# Side-chain preferences at a nanobody interface with a HIT domain protein

The starting design was a 117-residue nanobody (VHH), modelled against a strand and the C-terminal helix of a HIT domain-containing protein from Pseudomonadota.

Target sequence: MTDAFALDPRLAADTVVVGDLPLAQVLLMDDARYPWLILVPRRPDVSELTDLSAEDGDTLSREVRLAVGVMQALAKPDKVNVAALGNVVSQLHVHVVGRFRSDPAWPGPVWGQGEARPYPPHARAQLVERAAALFAAA

Starting nanobody: QLQLVESGGGLVQAGGSLRLSCTASGSAYRMGWFRQGPGKEREFVASIIVSDGSTYYVDSVKGRFTISRDNAKNTLYLQMNSLKSEDTAVYYCAATTEKYDLKYSHWGKGTRVTVSS

In silico complex, binder last:
């Protein structure tokens, strides 16, 4: 029996919603150390890429590429990292992280490095609006 | 159901100005202008959030174009100053009706702008 899509509570707790693309919900990770978007395909019972239909897989690929472009415009990073892990939160979600040679984890991945530094609420809201505008502009 | 009707396009000399209008038949959350030049992909120009007036521009038009809205008339404007030949395009009005919709779902038929040198 298939339920409606619901964002995993652990993802919801650490993020704020930027908005919805045709397939993925876009989130901003609440960690000011790294510009960090997360794309969650809005399909129930999806934990691996192979749980998506071929059509949805193609759509997710295009939406991830779009998010990389948005990250480039948003933060102008030295590199963008794209990863799907899932060892803690099994719901399929794709990280899109802007990286700088000066960021705290460079050259390693951002997972397992130090403690998250939440954005001030006003700065967070402004960043969400900028990201949403960039997605809409693409 | 939301309908968008553009007007104000025409022929103008380089360095000149033109104001485009777009009348909406209903409520929108975000409205914007896109353009498509000859042989090119449609590209974003500017947008405005209806509720708070926040605006965003593509870099190539910053300082030359101004997006604005008259809420009483439900009309979106694009004031285009210092026009260049590369601004020649069909200009489309676009809108989203929901805050969290990241893609424009409502489009006008467009109005043609030609900038002669």
């Amino acid at each position: 029996m298939t339920d409606a899509f619901a964002l995993d509570p652990r993802l919801a707790a650490d993020t704020v919603v930027v908005g919805d693309l045709p397939l993925a919900q876009v989130l901003l990770m609440d960690d000011a150390r790294y510009p960090w978007l997360i794309l969650v395909p809005r399909r129930p019972d999806v934990s691996e890429l192979t749980d998506l239909s071929a059509e949805d897989g193609d759509t997710l690929s295009r939406e991830v590429r779009l998010a990389v472009g948005v990250m480039q415009a948003l933060a102008k990073p030295d590199k963008v990292n794209v990863a799907a892990l899932g060892n803690v939160v099994s719901q399929l979600h794709v990280h899109v992280v802007g990286r700088f040679r000066s960021d705290p984890a460079w050259p390693g991945p951002v997972w397992g490095q130090g403690e998250a530094r939440p954005y001030p609420p006003h700065a967070r809201a402004q960043l969400v609006e900028r990201a949403a505008a960039l997605f809409a502009a693409a | 159901q939301l309908q968008l009707v553009e007007s104000g396009g025409g022929l103008v000399q380089a360095g000149g100005s033109l104001r485009l209008s777009c009348t909406a038949s209903g409520s929108a959350y975000r409205m914007g202008w896109f353009r498509q030049g000859p042989g090119k992909e449609r590209e974003f120009v500017a947008s405005i959030i209806v509720s708070d007036g926040s605006t965003y521009y593509v870099d190539s038009v910053k300082g030359r174009f101004t997006i604005s809205r008259d809420n009483a008339k439900n009309t979106l404007y694009l004031q285009m100053n210092s026009l260049k030949s590369e601004d020649t395009a069909v200009y489309y009005c676009a809108a989203t009706t929901e805050k969290y919709d990241l893609k424009y779902s409502h489009w006008g038929k467009g109005t043609r702008v030609t900038v002669s040198s």

Residues are numbered sequentially along each chain, not by an antibody scheme. All structures and binding outcomes were predicted by computation, and none was measured.

Binder Leu102 lay between the strand and the helix, among target Gly19, Asp20, Leu21, Val26, Ala132 and Phe135, with backbone hydrogen bonds to Asp20 and Ala136. Binder Tyr100 ran along the strand, and binder Lys103 rested on target Leu21 and Pro22. Binder Arg30, Phe44, Tyr56 and Tyr104 covered alanines of the helix, while binder Asp52 sat near the similarly charged target Glu129. Each round mutated the baseline, meaning the best design so far.

## The junction of strand and helix

In round 1, Leu102Tyr made predicted binding much weaker. The close packing of the leucine gave way to a complex that could not be modelled reliably, perhaps because the aromatic ring was too large for the site.

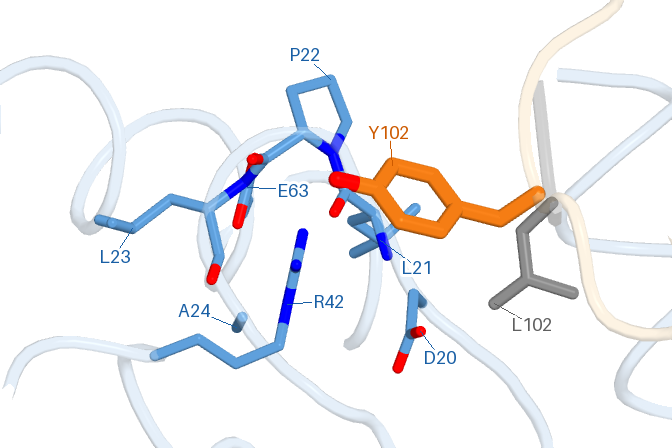
Leu102Tyr is laid onto the baseline pose near target Asp20, Leu21 and Pro22, with the old side chain gray, the new one orange and target residues blue. These views use one predicted model apiece and draw its polar contacts as dashes; only those that persist from model to model count as bonds in the text.

Round 2 introduced Arg30Val + Leu102Asn, which was computed to be strongly unfavorable. The original side chains had met target Ala136 and the hydrophobic junction, respectively, but the variant had no dependable placement. Neither mutation could be blamed separately.

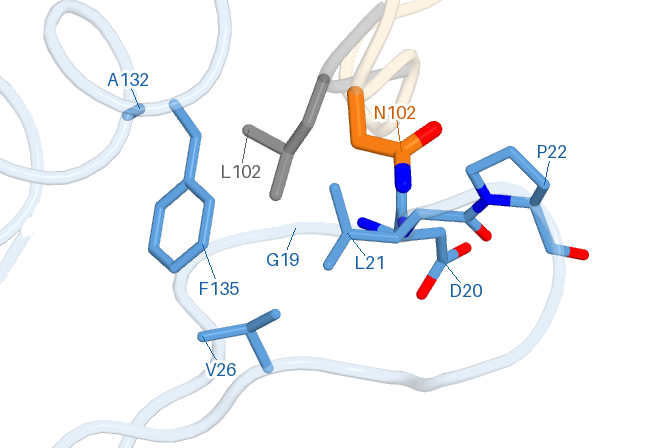
Leu102Asn is overlaid on the baseline pose among target Leu21, Val26 and Phe135.

With Leu102Ile in round 3, computed binding fell sharply, and the nanobody's position became uncertain. Isoleucine matches leucine in size and hydrophobicity but branches closer to the backbone, which suggested that the site was sensitive to shape.

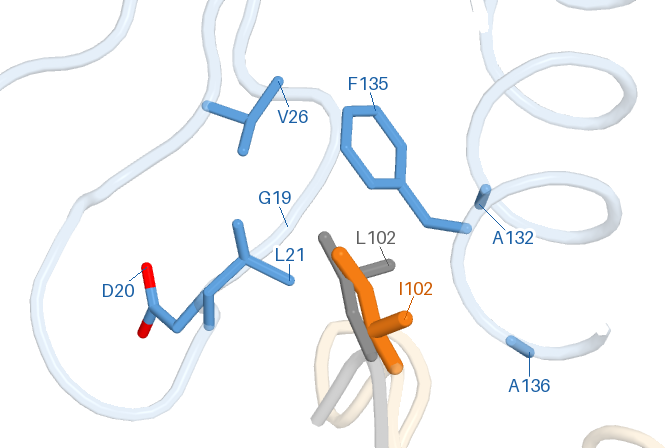
Leu102Ile is shown with target Leu21, Val26, Ala132 and Phe135.

The predicted effect of Arg30Trp + Tyr56Asp in round 4 was strongly negative. The replaced residues had rested on target Ala136 and Ala133, and no reliable arrangement emerged without them. Either added bulk or a carboxylate facing the alanine-rich helix could have been responsible.

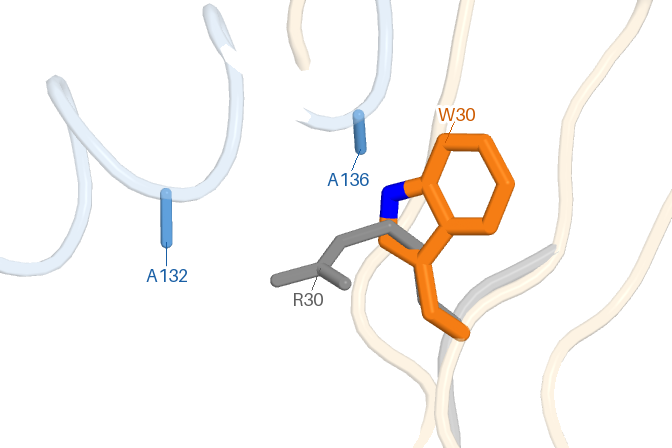
Arg30Trp is superimposed on the baseline pose beside target Ala132 and Ala136.

Leu102Gln, in round 5, gave far weaker predicted binding and no trustworthy model of the complex. A polar amide was probably a poor partner for the nonpolar target residues that had surrounded the leucine.

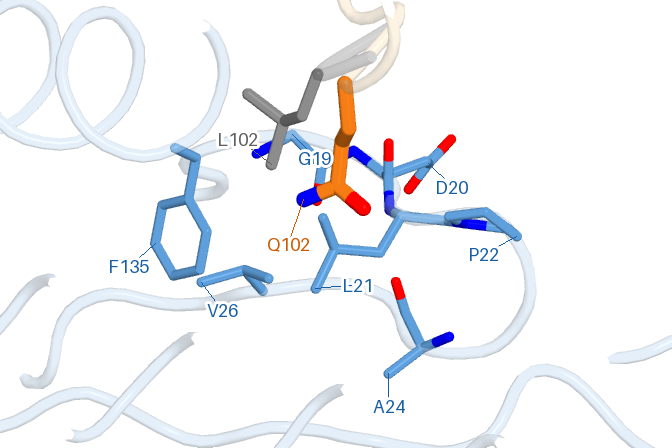
Leu102Gln is placed on the baseline pose near target Leu21, Val26 and Phe135.

In round 6, Arg30Thr + Asp101Lys lowered computed binding. The shorter binder Thr30 lost the contact with target Ala136, whereas binder position 101 only grazed target Asp20 with either charge. Binder Leu102 gained contact with target Val18, and binder Lys103 left target Pro22 to hydrogen-bond with the backbone of target Phe135 and Ala138. These gains apparently did not compensate.

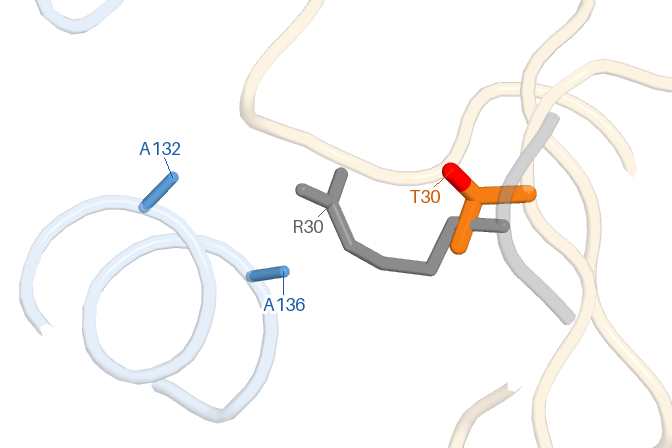
Arg30Thr is shown beside target Ala132 and Ala136.

Round 7 tested Leu102Arg, which was computed to be highly unfavorable. The variant could not be placed with confidence, consistent with the cost of putting a long, charged side chain where leucine had filled a nonpolar site. The starting design remained the baseline.

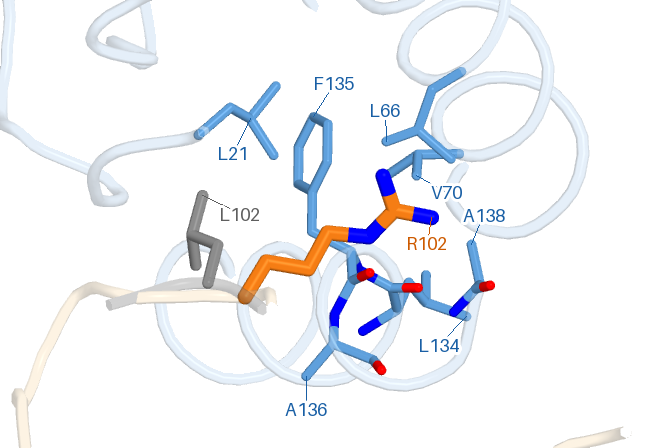
Leu102Arg is laid onto the baseline pose near target Leu21, Leu134 and Phe135.

## The helix face and the interface rim

Ala28Thr had a positive predicted effect in round 8 and entered the baseline. Neither alanine nor threonine at this binder position touched the target consistently, so the contacts did not explain the gain.

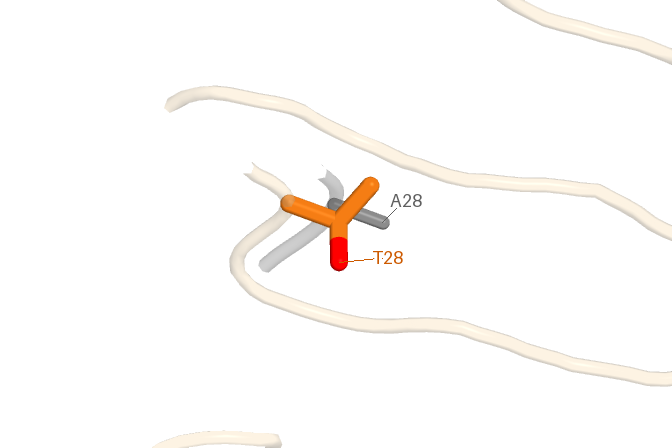
Ala28Thr is shown with no target residue close enough to be drawn.

In round 9, Ser54Asn + Tyr104Val sent computed binding far down. In the baseline, binder Ser54 had hydrogen-bonded to target Glu129, and binder Tyr104 had covered target Ala136. The variant had no reliable pose, and disturbing either contact might have accounted for this.

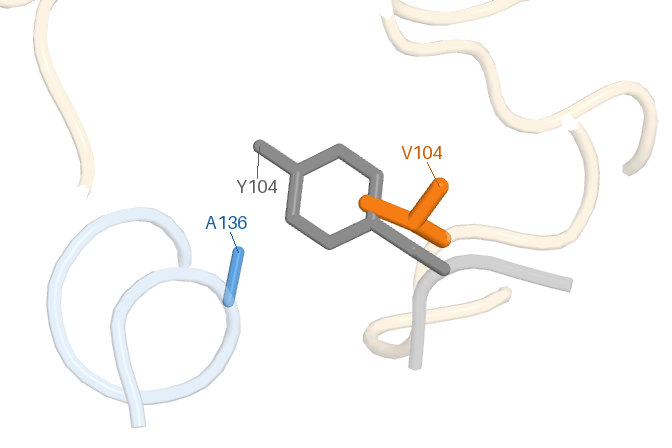
Tyr104Val is shown next to target Ala136.

Round 10 introduced Ile49Thr, which made predicted binding much stronger and was carried forward. The isoleucine had only brushed target Glu129, whereas threonine lay against it and formed a hydrogen bond. Threonine keeps the branched shape while offering a hydroxyl, which probably suited the carboxylate better. Binder Tyr29 also gained a hydrogen bond to that glutamate, binder Arg30 moved from target Ala136 to Ala133, and binder Leu102 reached target Val18. The benefit may therefore have extended beyond the mutated residue.

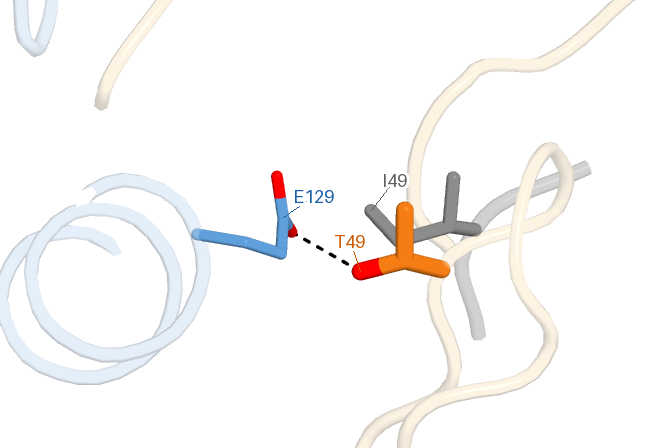
Ile49Thr is shown with target Glu129.

Tyr29Phe + Tyr56Pro had a large negative predicted effect in round 11. Without its hydroxyl, binder residue 29 lost the hydrogen bond to target Glu129. Binder Tyr56 had leaned on target Arg130, but proline scarcely reached target Ala133. Binder Arg30 also lost that alanine, although binder Asp52 moved against the glutamate. The missing hydroxyl, the missing ring or the backbone constraint of proline could each have contributed.

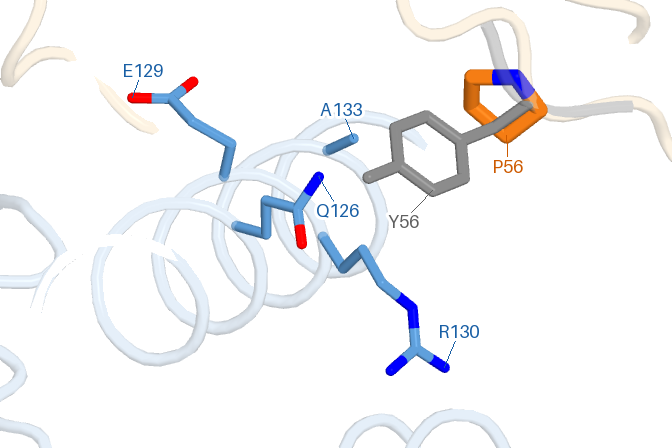
Tyr56Pro is shown with target Gln126, Glu129, Arg130 and Ala133.

## The surroundings of target Asp20 and Glu129

In round 12, Thr96Gln + Tyr100Arg was computed to be favorable, and both mutations joined the baseline. Binder Tyr100 had lain over target Val17 and Gly19. Arginine instead settled against target Asp20, adding a salt bridge while preserving the backbone hydrogen bond. Binder Gln96 made a marginal contact with target Ala136, where threonine had made no steady one. Meanwhile, binder Leu102 lost its contacts with target Val18 and Val26 and its backbone bond to Ala136. Charge pairing was a plausible source of the gain, but neither mutation was tested alone.

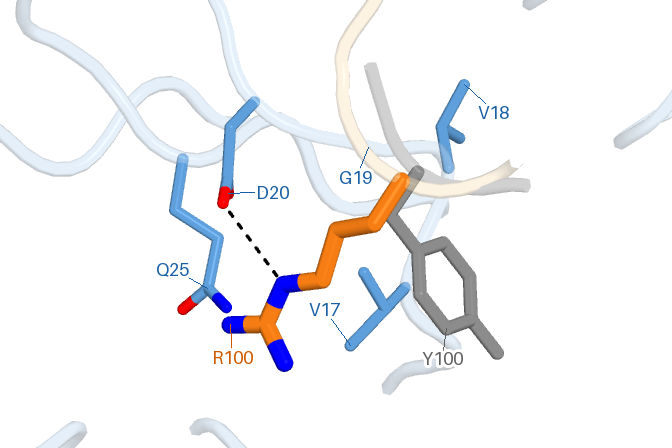
Tyr100Arg is shown along target Val17, Gly19 and Asp20.

Asp52Arg + Leu102Gln, in round 13, left predicted binding far weaker. Binder Asp52 had hardly touched target Glu129, whereas binder Leu102 still spanned the junction, and the variant could not be positioned reliably. Since Leu102Gln alone had behaved similarly, the result said little about arginine at position 52.

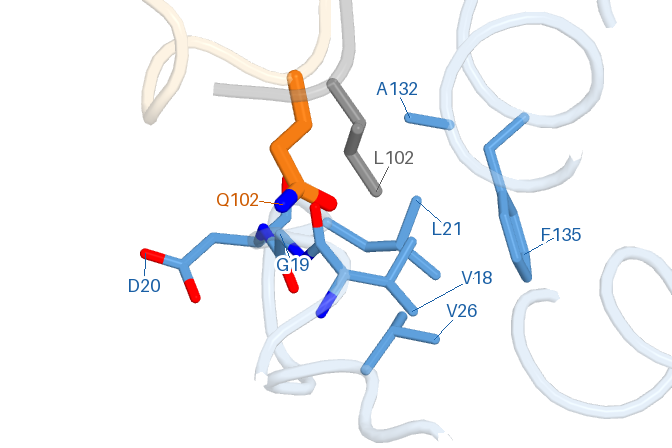
Leu102Gln is overlaid on the baseline pose among target Asp20, Leu21, Ala132 and Phe135.

With Arg30Gln in round 14, computed binding dropped steeply. By this stage binder Arg30 formed a salt bridge with target Glu129 and lay across Ala132 and Ala133, while glutamine kept no stable contact. Binder Tyr29 and Thr49 also lost their hydrogen bonds to the glutamate, suggesting that these interactions supported one another. Binder Leu102 regained target Val18 and Val26, but binder Asp101 approached the like charge of target Asp20.

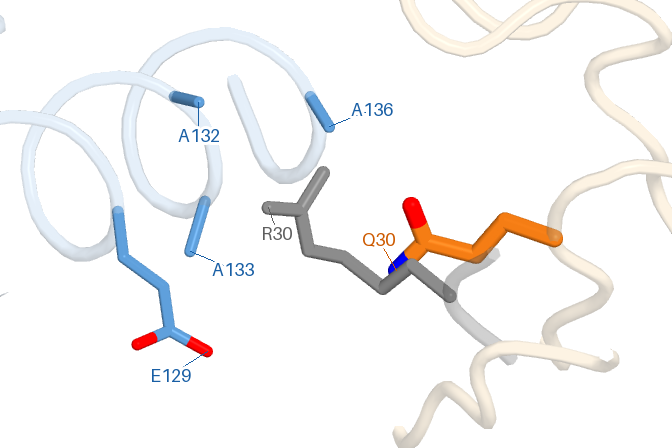
Arg30Gln is shown with target Glu129, Ala132, Ala133 and Ala136.

The predicted effect of Arg30Pro in round 15 was negative. Proline only skimmed target Glu129, and the salt bridge disappeared along with the hydrogen bonds from binder Tyr29 and Thr49. Binder Val50 and Ser51 formed new hydrogen bonds to the glutamate, which may explain why the loss was smaller than with glutamine.

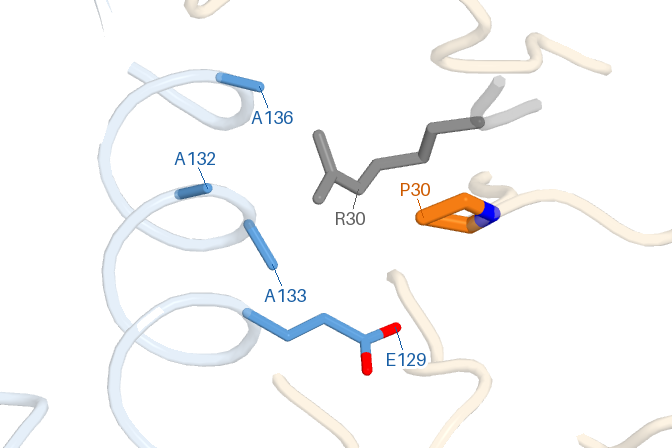
Arg30Pro is shown facing target Glu129, Ala132, Ala133 and Ala136.

Round 16 combined Ser54Asn + Leu102Asn, which was computed to be very unfavorable and yielded no dependable complex. Binder Ser54 had been only fleetingly in touch with target Glu129, so losing the leucine's packing was the likelier cause, although the two were not separated.

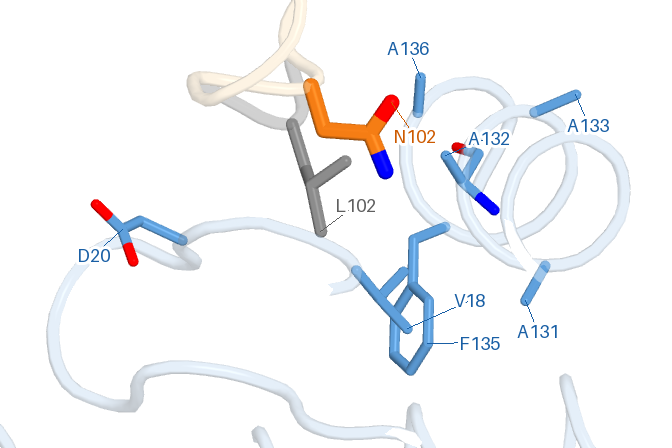
Leu102Asn is superimposed on the baseline pose near target Asp20, Ala132 and Phe135.

In round 17, Asp52Tyr left predicted binding essentially unchanged and was not retained. Tyrosine rested against target Glu129, which aspartate had scarcely contacted. Removing a negative charge and adding packing there apparently brought no net benefit.

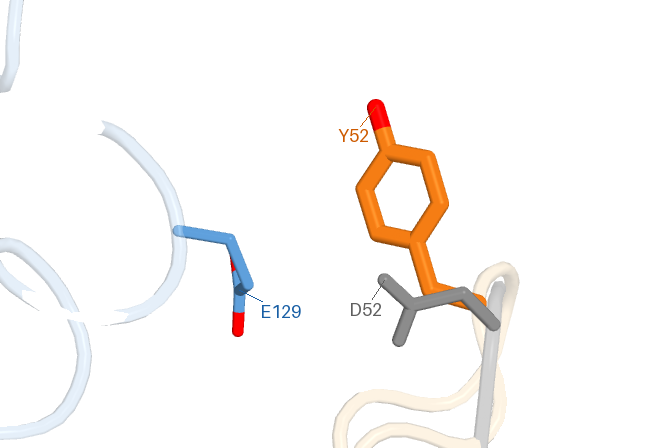
Asp52Tyr is shown beside target Glu129.

## The interface as a whole

The best design was the baseline established in round 12, carrying Ala28Thr + Ile49Thr + Thr96Gln + Tyr100Arg. Its predicted binding was far stronger than that of the starting nanobody, and its interface was modelled with confidence.

Final nanobody: QLQLVESGGGLVQAGGSLRLSCTASGSTYRMGWFRQGPGKEREFVASITVSDGSTYYVDSVKGRFTISRDNAKNTLYLQMNSLKSEDTAVYYCAAQTEKRDLKYSHWGKGTRVTVSS

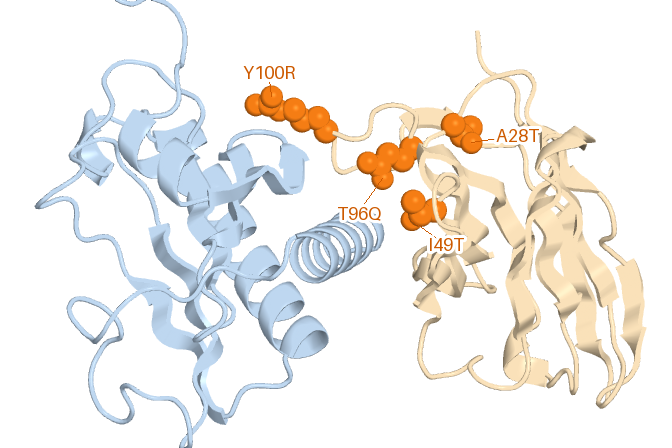
The final complex is shown with the target pale blue, the binder pale orange and the side chains that differ from the start as orange spheres.

The predictions favored a nonpolar anchor flanked by partners for two acidic target residues. The anchor was leucine at binder position 102, between the target strand and helix. Around target Glu129, the models preferred arginine at binder position 30 and the small hydroxyl-bearing threonine at 49, with binder Tyr29 supplying a further hydrogen bond. At target Asp20, they favored backbone pairing and arginine at binder position 100, as tested together with Gln96. Binder Phe44, Tyr56 and Tyr104 provided aromatic cover for the helix, although their individual contributions were not isolated, and binder Thr28 helped without a steady contact.

The predictions argued most consistently against replacing binder Leu102, whether with an aromatic, polar or charged residue or even with isoleucine. They also disfavored removing the long, positive side chain at binder position 30, and every tested combination that gave up binder Tyr29, Tyr56 or Tyr104.